Scientist: The target is a DUF4144 family protein from Derxia, possibly just one domain of it. Its sequence is: MTRTPCWPGVLRQRGIDELLPVRDVGHWTSDLDFRHWRPHDGDCVIDSNGVVFDAVLPVSACPPAIVPRGDGSLMSLGKFSELVRRHLSMAGQCCVSKIELASFAEGIALVAQTAD

The binder is a nanobody, numbered sequentially rather than by an antibody scheme, and starts as: QVQLVESGGGLVQAGGSLRLSCAASGRTSRIKDMGWFRQAPGKEREFVAAISWRLGSTYYADSVKGRFTISRDNAKNTVYLQMNSLKPEDTAVYYCAATSIFQRDVDIEEYYPYWGQGTQVTVSS

Predicted complex (target, then binder):
Amino acid sequence: MTRTPCWPGVLRQRGIDELLPVRDVGHWTSDLDFRHWRPHDGDCVIDSNGVVFDAVLPVSACPPAIVPRGDGSLMSLGKFSELVRRHLSMAGQCCVSKIELASFAEGIALVAQTAD
Amino acid sequence: QVQLVESGGGLVQAGGSLRLSCAASGRTSRIKDMGWFRQAPGKEREFVAAISWRLGSTYYADSVKGRFTISRDNAKNTVYLQMNSLKPEDTAVYYCAATSIFQRDVDIEEYYPYWGQGTQVTVSS
Repeated sequence: MTRTPCWPGVLRQRGIDELLPVRDVGHWTSDLDFRHWRPHDGDCVIDSNGVVFDAVLPVSACPPAIVPRGDGSLMSLGKFSELVRRHLSMAGQCCVSKIELASFAEGIALVAQTAD
Repeated sequence: QVQLVESGGGLVQAGGSLRLSCAASGRTSRIKDMGWFRQAPGKEREFVAAISWRLGSTYYADSVKGRFTISRDNAKNTVYLQMNSLKPEDTAVYYCAATSIFQRDVDIEEYYPYWGQGTQVTVSS
């Protein structure tokens, strides 16, 4: 049984504070940036429910596959809030320390606002 | 949705210098890495140099270390390749390339989705 993300989500690269928004499955599978990208250990997608999916190299030349971490690990909203605050600080947003997320969807929307 | 335009190629005598430019346009705020590759006639395209836009780190192929310098101007979204002490074996078409997602291996051409048209560099003996 293969769980798929509840889009939108964010791509997190291990060791990089910048998060990358992913709008839907079409964005993930068709965007040139994702299709040329090669994941490394710890790179993952966090979906709208906080479920973590590891990004792994596919068998064929396609965008990286995303598979549930373990049996569907959840990231705490507190941990996700920390990731979003680091991202916004990198993007030059002020007052990021005052941000406390009410939901994963709120955090994903904030990341998407800075992608352009 | 990033466009890259190289300039500065030409004919130069061995021992001479040339400076290549690569101007990026479009969604340049998303650029993470930029690099130069080159392809001599009858050879595979090879890595020359790269600069990480975010980290400022520079990377060079062994064949050009000490002779070539990559640099950037973030305000102009432009990367430069200063080529000194040029040799006939540096003759090639030089291509600018860019990524929009951080790549840990900047010397692998398959990880670059965006490419310029190339500029010819010819070094005569």

Where does it sit?

Colleague: Against the target's helix around L32 to H36, the nearby loops and the strand residue L20. Every structure and binding effect here is inferred by computation, not observed. Each candidate is compared with the parent, the best design so far.

Scientist: The first candidate pairs R27K in CDR1 with R54V in CDR2. R27 has no stable contact, and R54 lies against the target's M90. Good or bad for binding?

Colleague: Good, as predicted, and this becomes the parent. K27 grazes the target's D116 and V54 its I16, while the binder's R104 loses a salt bridge to D43. Valine may suit that hydrophobic neighbor, but neither substitution can be credited alone.

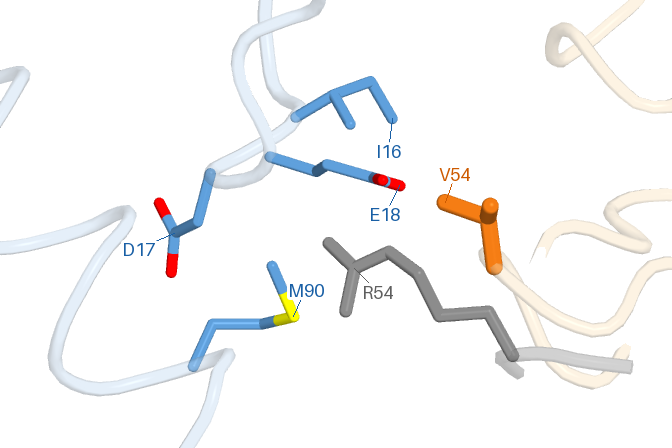
R54V near the target's I16, D17, E18 and M90, with the old side chain gray, the new one orange and target residues blue. Dashes in these pictures mark polar contacts in a single prediction; a bond that most other predictions lack is treated as absent in the text.

Scientist: S100, in CDR3, only brushes the target's D33. If we make S100R, do we lose affinity?

Colleague: No, we are predicted to gain it, so S100R carries forward. Arginine packs against D33 and forms a salt bridge, probably helping through reach and complementary charge. The binder's R30 also engages the target's E18 and T114, though its D105 loses a salt bridge to R38.

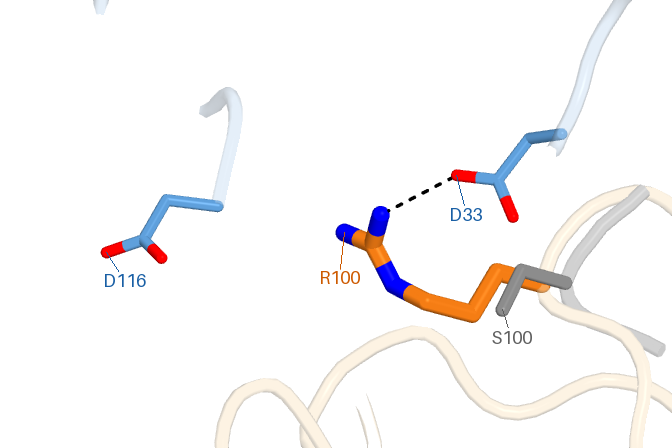
S100R with the target's D33 and D116.

Scientist: In CDR3, D105 lightly touches the target's H40, and Y112 its H36. True or false: D105K with Y112P would favor binding.

Colleague: False; the pair is predicted to disfavor it strongly. K105 makes no lasting contact, and P112 still skims H36. Reversing charge near the target's R38 could hurt, as could proline's constraint on the backbone, but the two can't be separated.

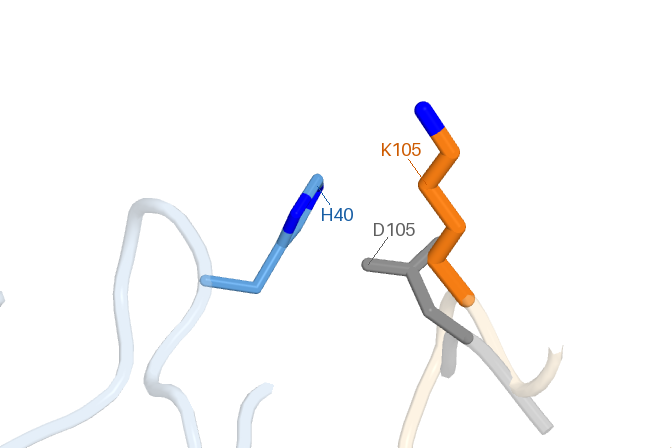
D105K with the target's H40.

Scientist: S29, in CDR1, grazes the target's D116. Is S29T good or bad for binding?

Colleague: Neither, in the model, so the parent stays. Threonine hydrogen-bonds to D116, but a bond at an exposed chain end may gain little over bonding to water.

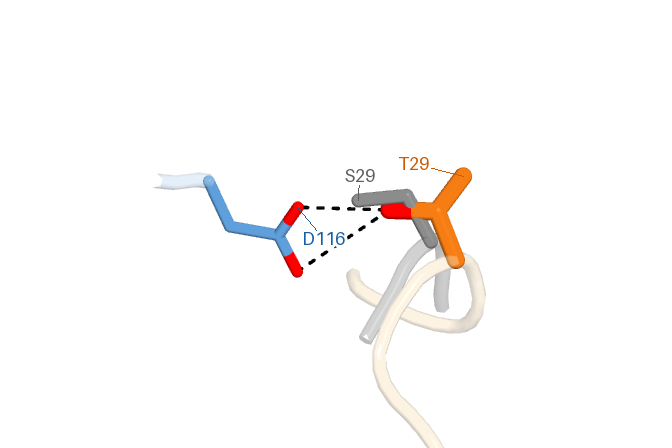
S29T with the target's D116.

Scientist: E110, in CDR3, now just brushes the target's H36. If we make E110D, do we lose affinity?

Colleague: No, predicted affinity is kept, and so is the parent. Aspartate retains the charge and the faint contact, so side-chain length seems to matter little here.

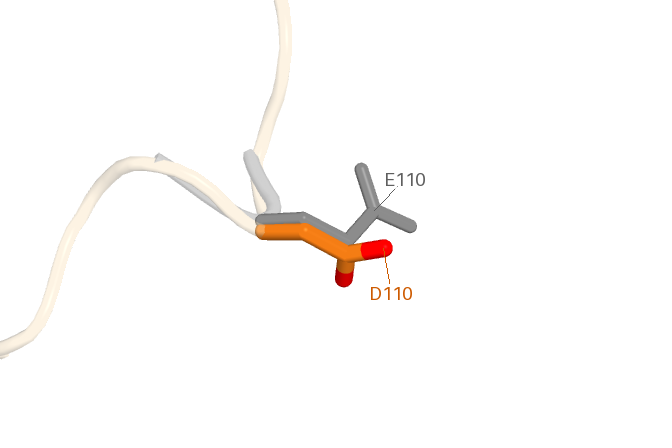
E110D, with no target residue close enough to be drawn.

Scientist: The binder's K32, in CDR1, forms a salt bridge with the target's E18. Its P113, in CDR3, rests on the target's L32 and H36. True or false: K32H with P113E would favor binding.

Colleague: False; predicted binding is far worse, with no reliable placement of the nanobody. Mostly neutral histidine may give up the salt bridge, while glutamate would bring negative charge near the target's L32 and D33. Either could be responsible.

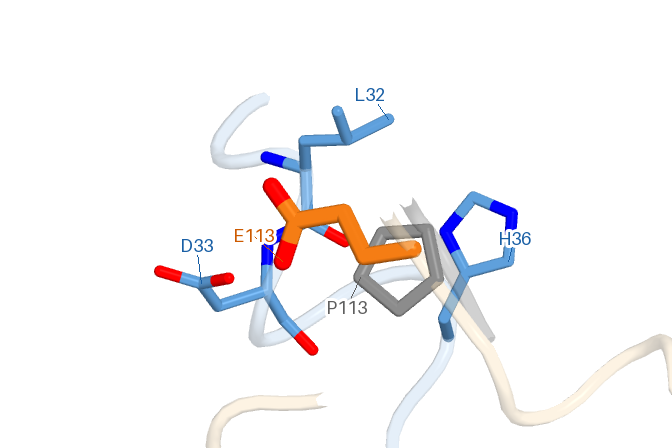
P113E laid onto the parent's pose, with the target's L32, D33 and H36.

Scientist: R30, in CDR1, makes a salt bridge to the target's E18, hydrogen-bonds to its T114 and packs against its D116. Is R30S good or bad for binding?

Colleague: Neither; the prediction hardly moves, and the parent stands. Serine trades all that for a hydrogen bond to D116. Arginine's network looks dispensable, perhaps because the binder's K32 already pairs with E18.

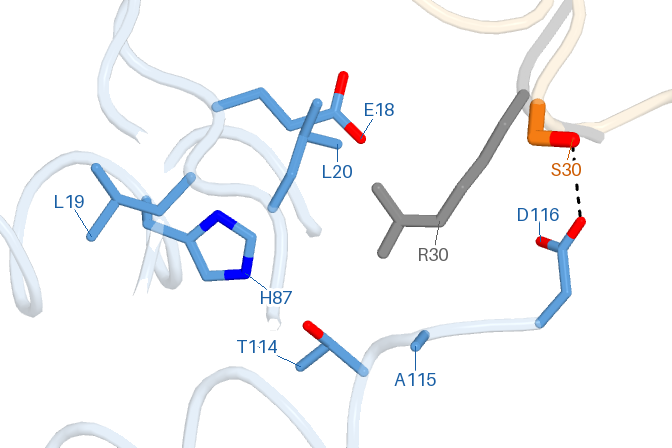
R30S with target residues including E18, L20, T114 and D116.

Scientist: The binder's Y112 has only that light touch on the target's H36. If we make Y112E, do we lose affinity?

Colleague: Yes, predicted affinity falls sharply. Glutamate has no steady target contact. Elsewhere, the binder's V54 comes off I16 and its R30 packs against E18 and L20. These contacts don't explain so large a loss. Tyrosine may support the shape of CDR3, which would also fit the candidate containing Y112P.

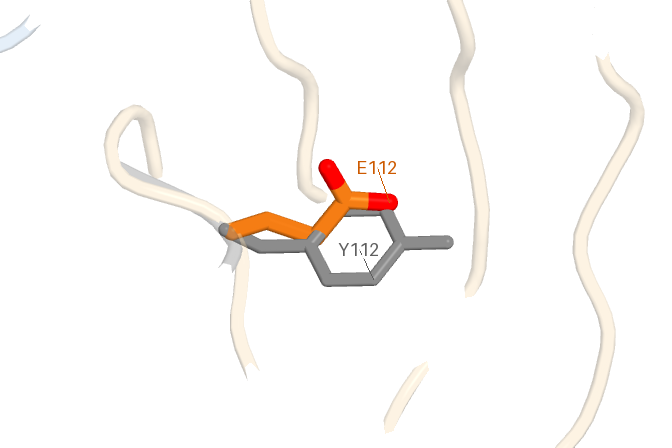
Y112E, with no target residue near enough to appear.

Scientist: The binder's R100 packs and pairs with the target's D33, while P113 lies on L32 and H36. True or false: R100L with P113V would favor binding.

Colleague: False; a large loss is predicted. Leucine still touches D33 but cannot form a salt bridge, and valine keeps H36 but loses L32. The binder's R30 swings from E18 and T114 to D33, and its I101 reaches Q13. Lost charge and lost packing are both plausible causes.

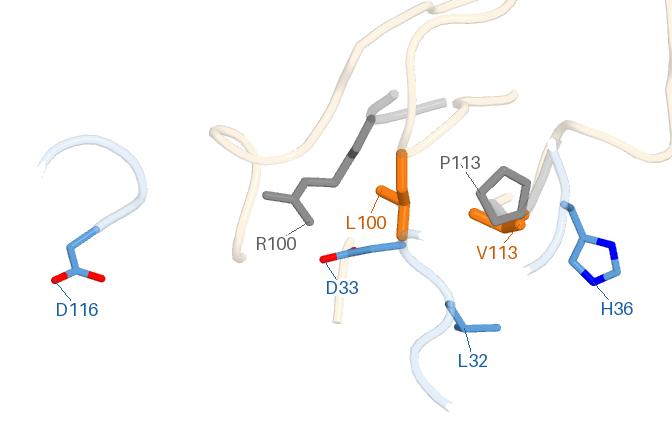
R100L and P113V with the target's L32, D33, H36 and D116.

Scientist: Now take the binder's R30 off the target's E18, T114 and D116, and its P113 off L32 and H36. Is R30A with P113F good or bad for binding?

Colleague: Very bad, by the prediction, and no dependable pose emerges. Since serine is tolerated at 30, I suspect the bulky phenylalanine more, though neither substitution is isolated.

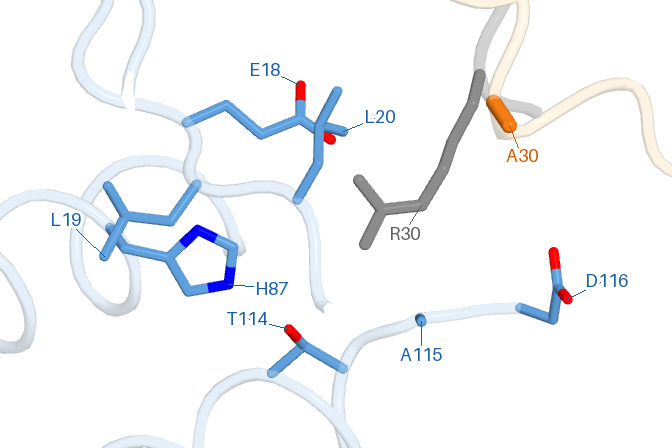
R30A with target residues including E18, L20, T114 and D116.

Scientist: Q103, in CDR3, hydrogen-bonds to the backbone of the target's H36 and R38 and lies against W37. If we make Q103G, do we lose affinity?

Colleague: Yes, modelled affinity falls. Glycine holds none of these contacts, and the binder's R30 loses a hydrogen bond to T114. Salt bridges return from the binder's R104 to D43 and from its D105 to R38, yet don't compensate. Glutamine's amide probably anchors CDR3 to the target's backbone, and glycine may also loosen the loop.

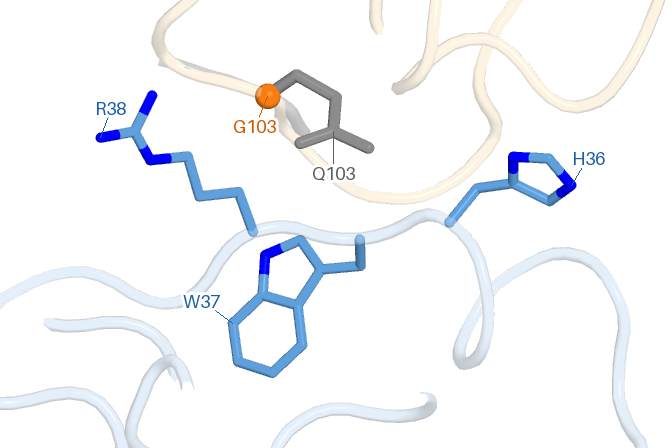
Q103G with the target's H36, W37 and R38.

Scientist: F102, in CDR3, bonds through its backbone to the target's Q13 and W37 and packs against I16. P113 sits on L32 and H36. True or false: F102P with P113I would favor binding.

Colleague: False; it is expected to disfavor binding heavily, and the pose is too uncertain to read. Proline lacks a backbone NH and could disrupt the hydrogen bonding at 102, but P113I may contribute too.

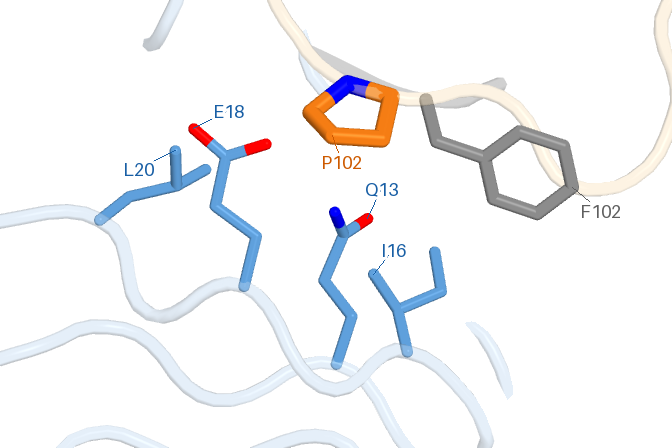
F102P with the target's Q13, I16, E18 and L20.

Scientist: What about P113H alone, replacing the ring that lies on the target's L32 and H36? Good or bad for binding?

Colleague: Bad, in the model. Histidine packs against L32, D33 and H36 and hydrogen-bonds to the H36 backbone, and the binder's S29, D105 and Y111 gain contacts. However, its I101 and Y114 lose their packing on D33, and its F102 loses the bond to W37. Proline's compact, rigid ring probably keeps CDR3 seated, which fits the predicted loss in every candidate replacing it.

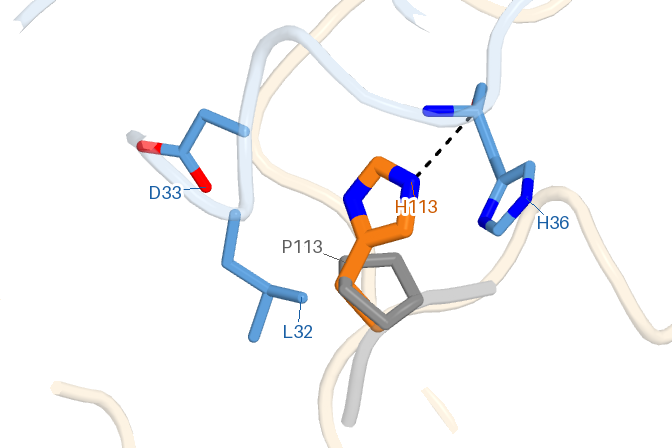
P113H with the target's L32, D33 and H36.

Scientist: The binder's F102 has its backbone bonds to the target's Q13 and W37 and its packing on I16. If we make F102N alone, do we lose affinity?

Colleague: No, computed affinity holds, and the parent is unchanged. Asparagine preserves all those contacts, and the binder's R104 regains its salt bridge to D43. The backbone seems to matter more here than the aromatic ring.

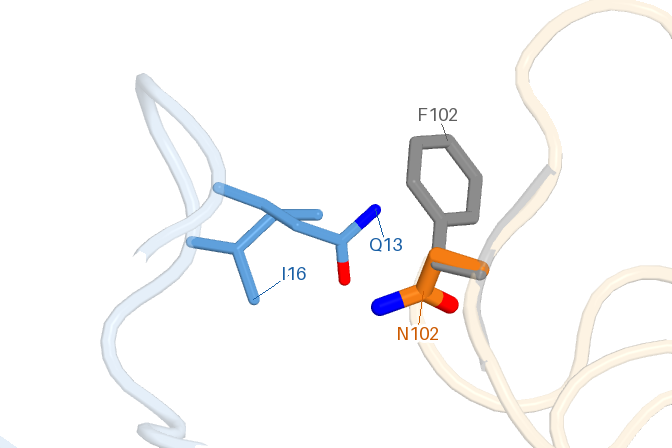
F102N with the target's Q13 and I16.

Scientist: Back to the binder's R30, which engages the target's E18, T114 and D116. True or false: R30K would favor binding.

Colleague: True, as predicted, and it becomes the parent. Lysine keeps the E18 salt bridge, the bond to the T114 backbone and the packing on D116, but drops the bond to the T114 side chain. Its smaller charged tip may fit more easily, though the contacts alone don't explain the gain.

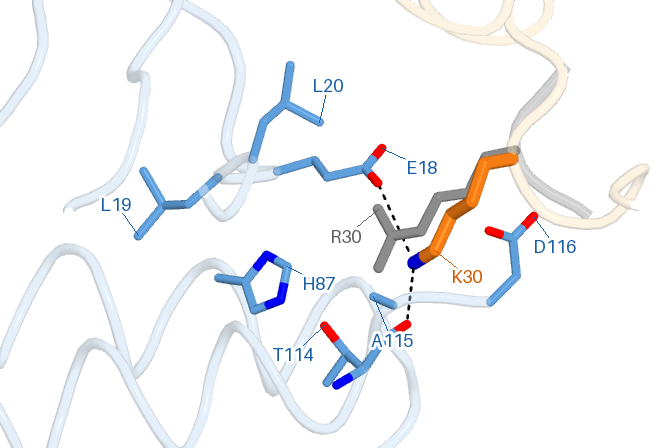
R30K with target residues including E18, L20, T114 and D116.

Scientist: Which design is best overall?

Colleague: The one carrying R27K, R30K, R54V and S100R. It is predicted to bind far better than the start, with a confidently modelled interface. Its sequence is: QVQLVESGGGLVQAGGSLRLSCAASGKTSKIKDMGWFRQAPGKEREFVAAISWVLGSTYYADSVKGRFTISRDNAKNTVYLQMNSLKPEDTAVYYCAATRIFQRDVDIEEYYPYWGQGTQVTVSS

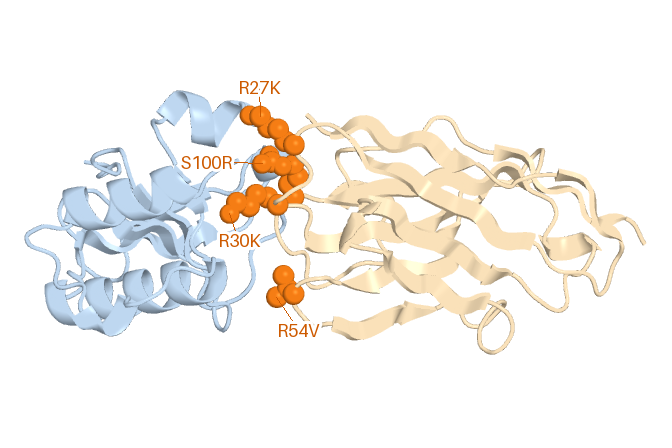
The final complex, with the target pale blue, the binder pale orange and side chains that differ from the start as orange spheres.

Scientist: So what does this target want from a binder?

Colleague: The predictions favor positive charge facing its acidic residues: arginine at binder position 100 for D33 and D116, and lysines at 30 and 32 for E18. CDR3 supplies the core. I101 packs among the target's L20, F34 and W37, the backbone at 102 bonds to Q13 and W37, and glutamine at 103 holds the backbone of H36 and R38. Proline at 113 rests on the target's L32 and H36, with the binder's Y114 bonding to D33. At the edges, K27 meets the target's D116 and V54 its I16.

The predictions tolerate threonine at binder position 29, serine at 30, asparagine at 102 and aspartate at 110. They argue against replacing P113, stripping the side chain from Q103, or swapping Y112 for glutamate, even though that tyrosine hardly meets the target.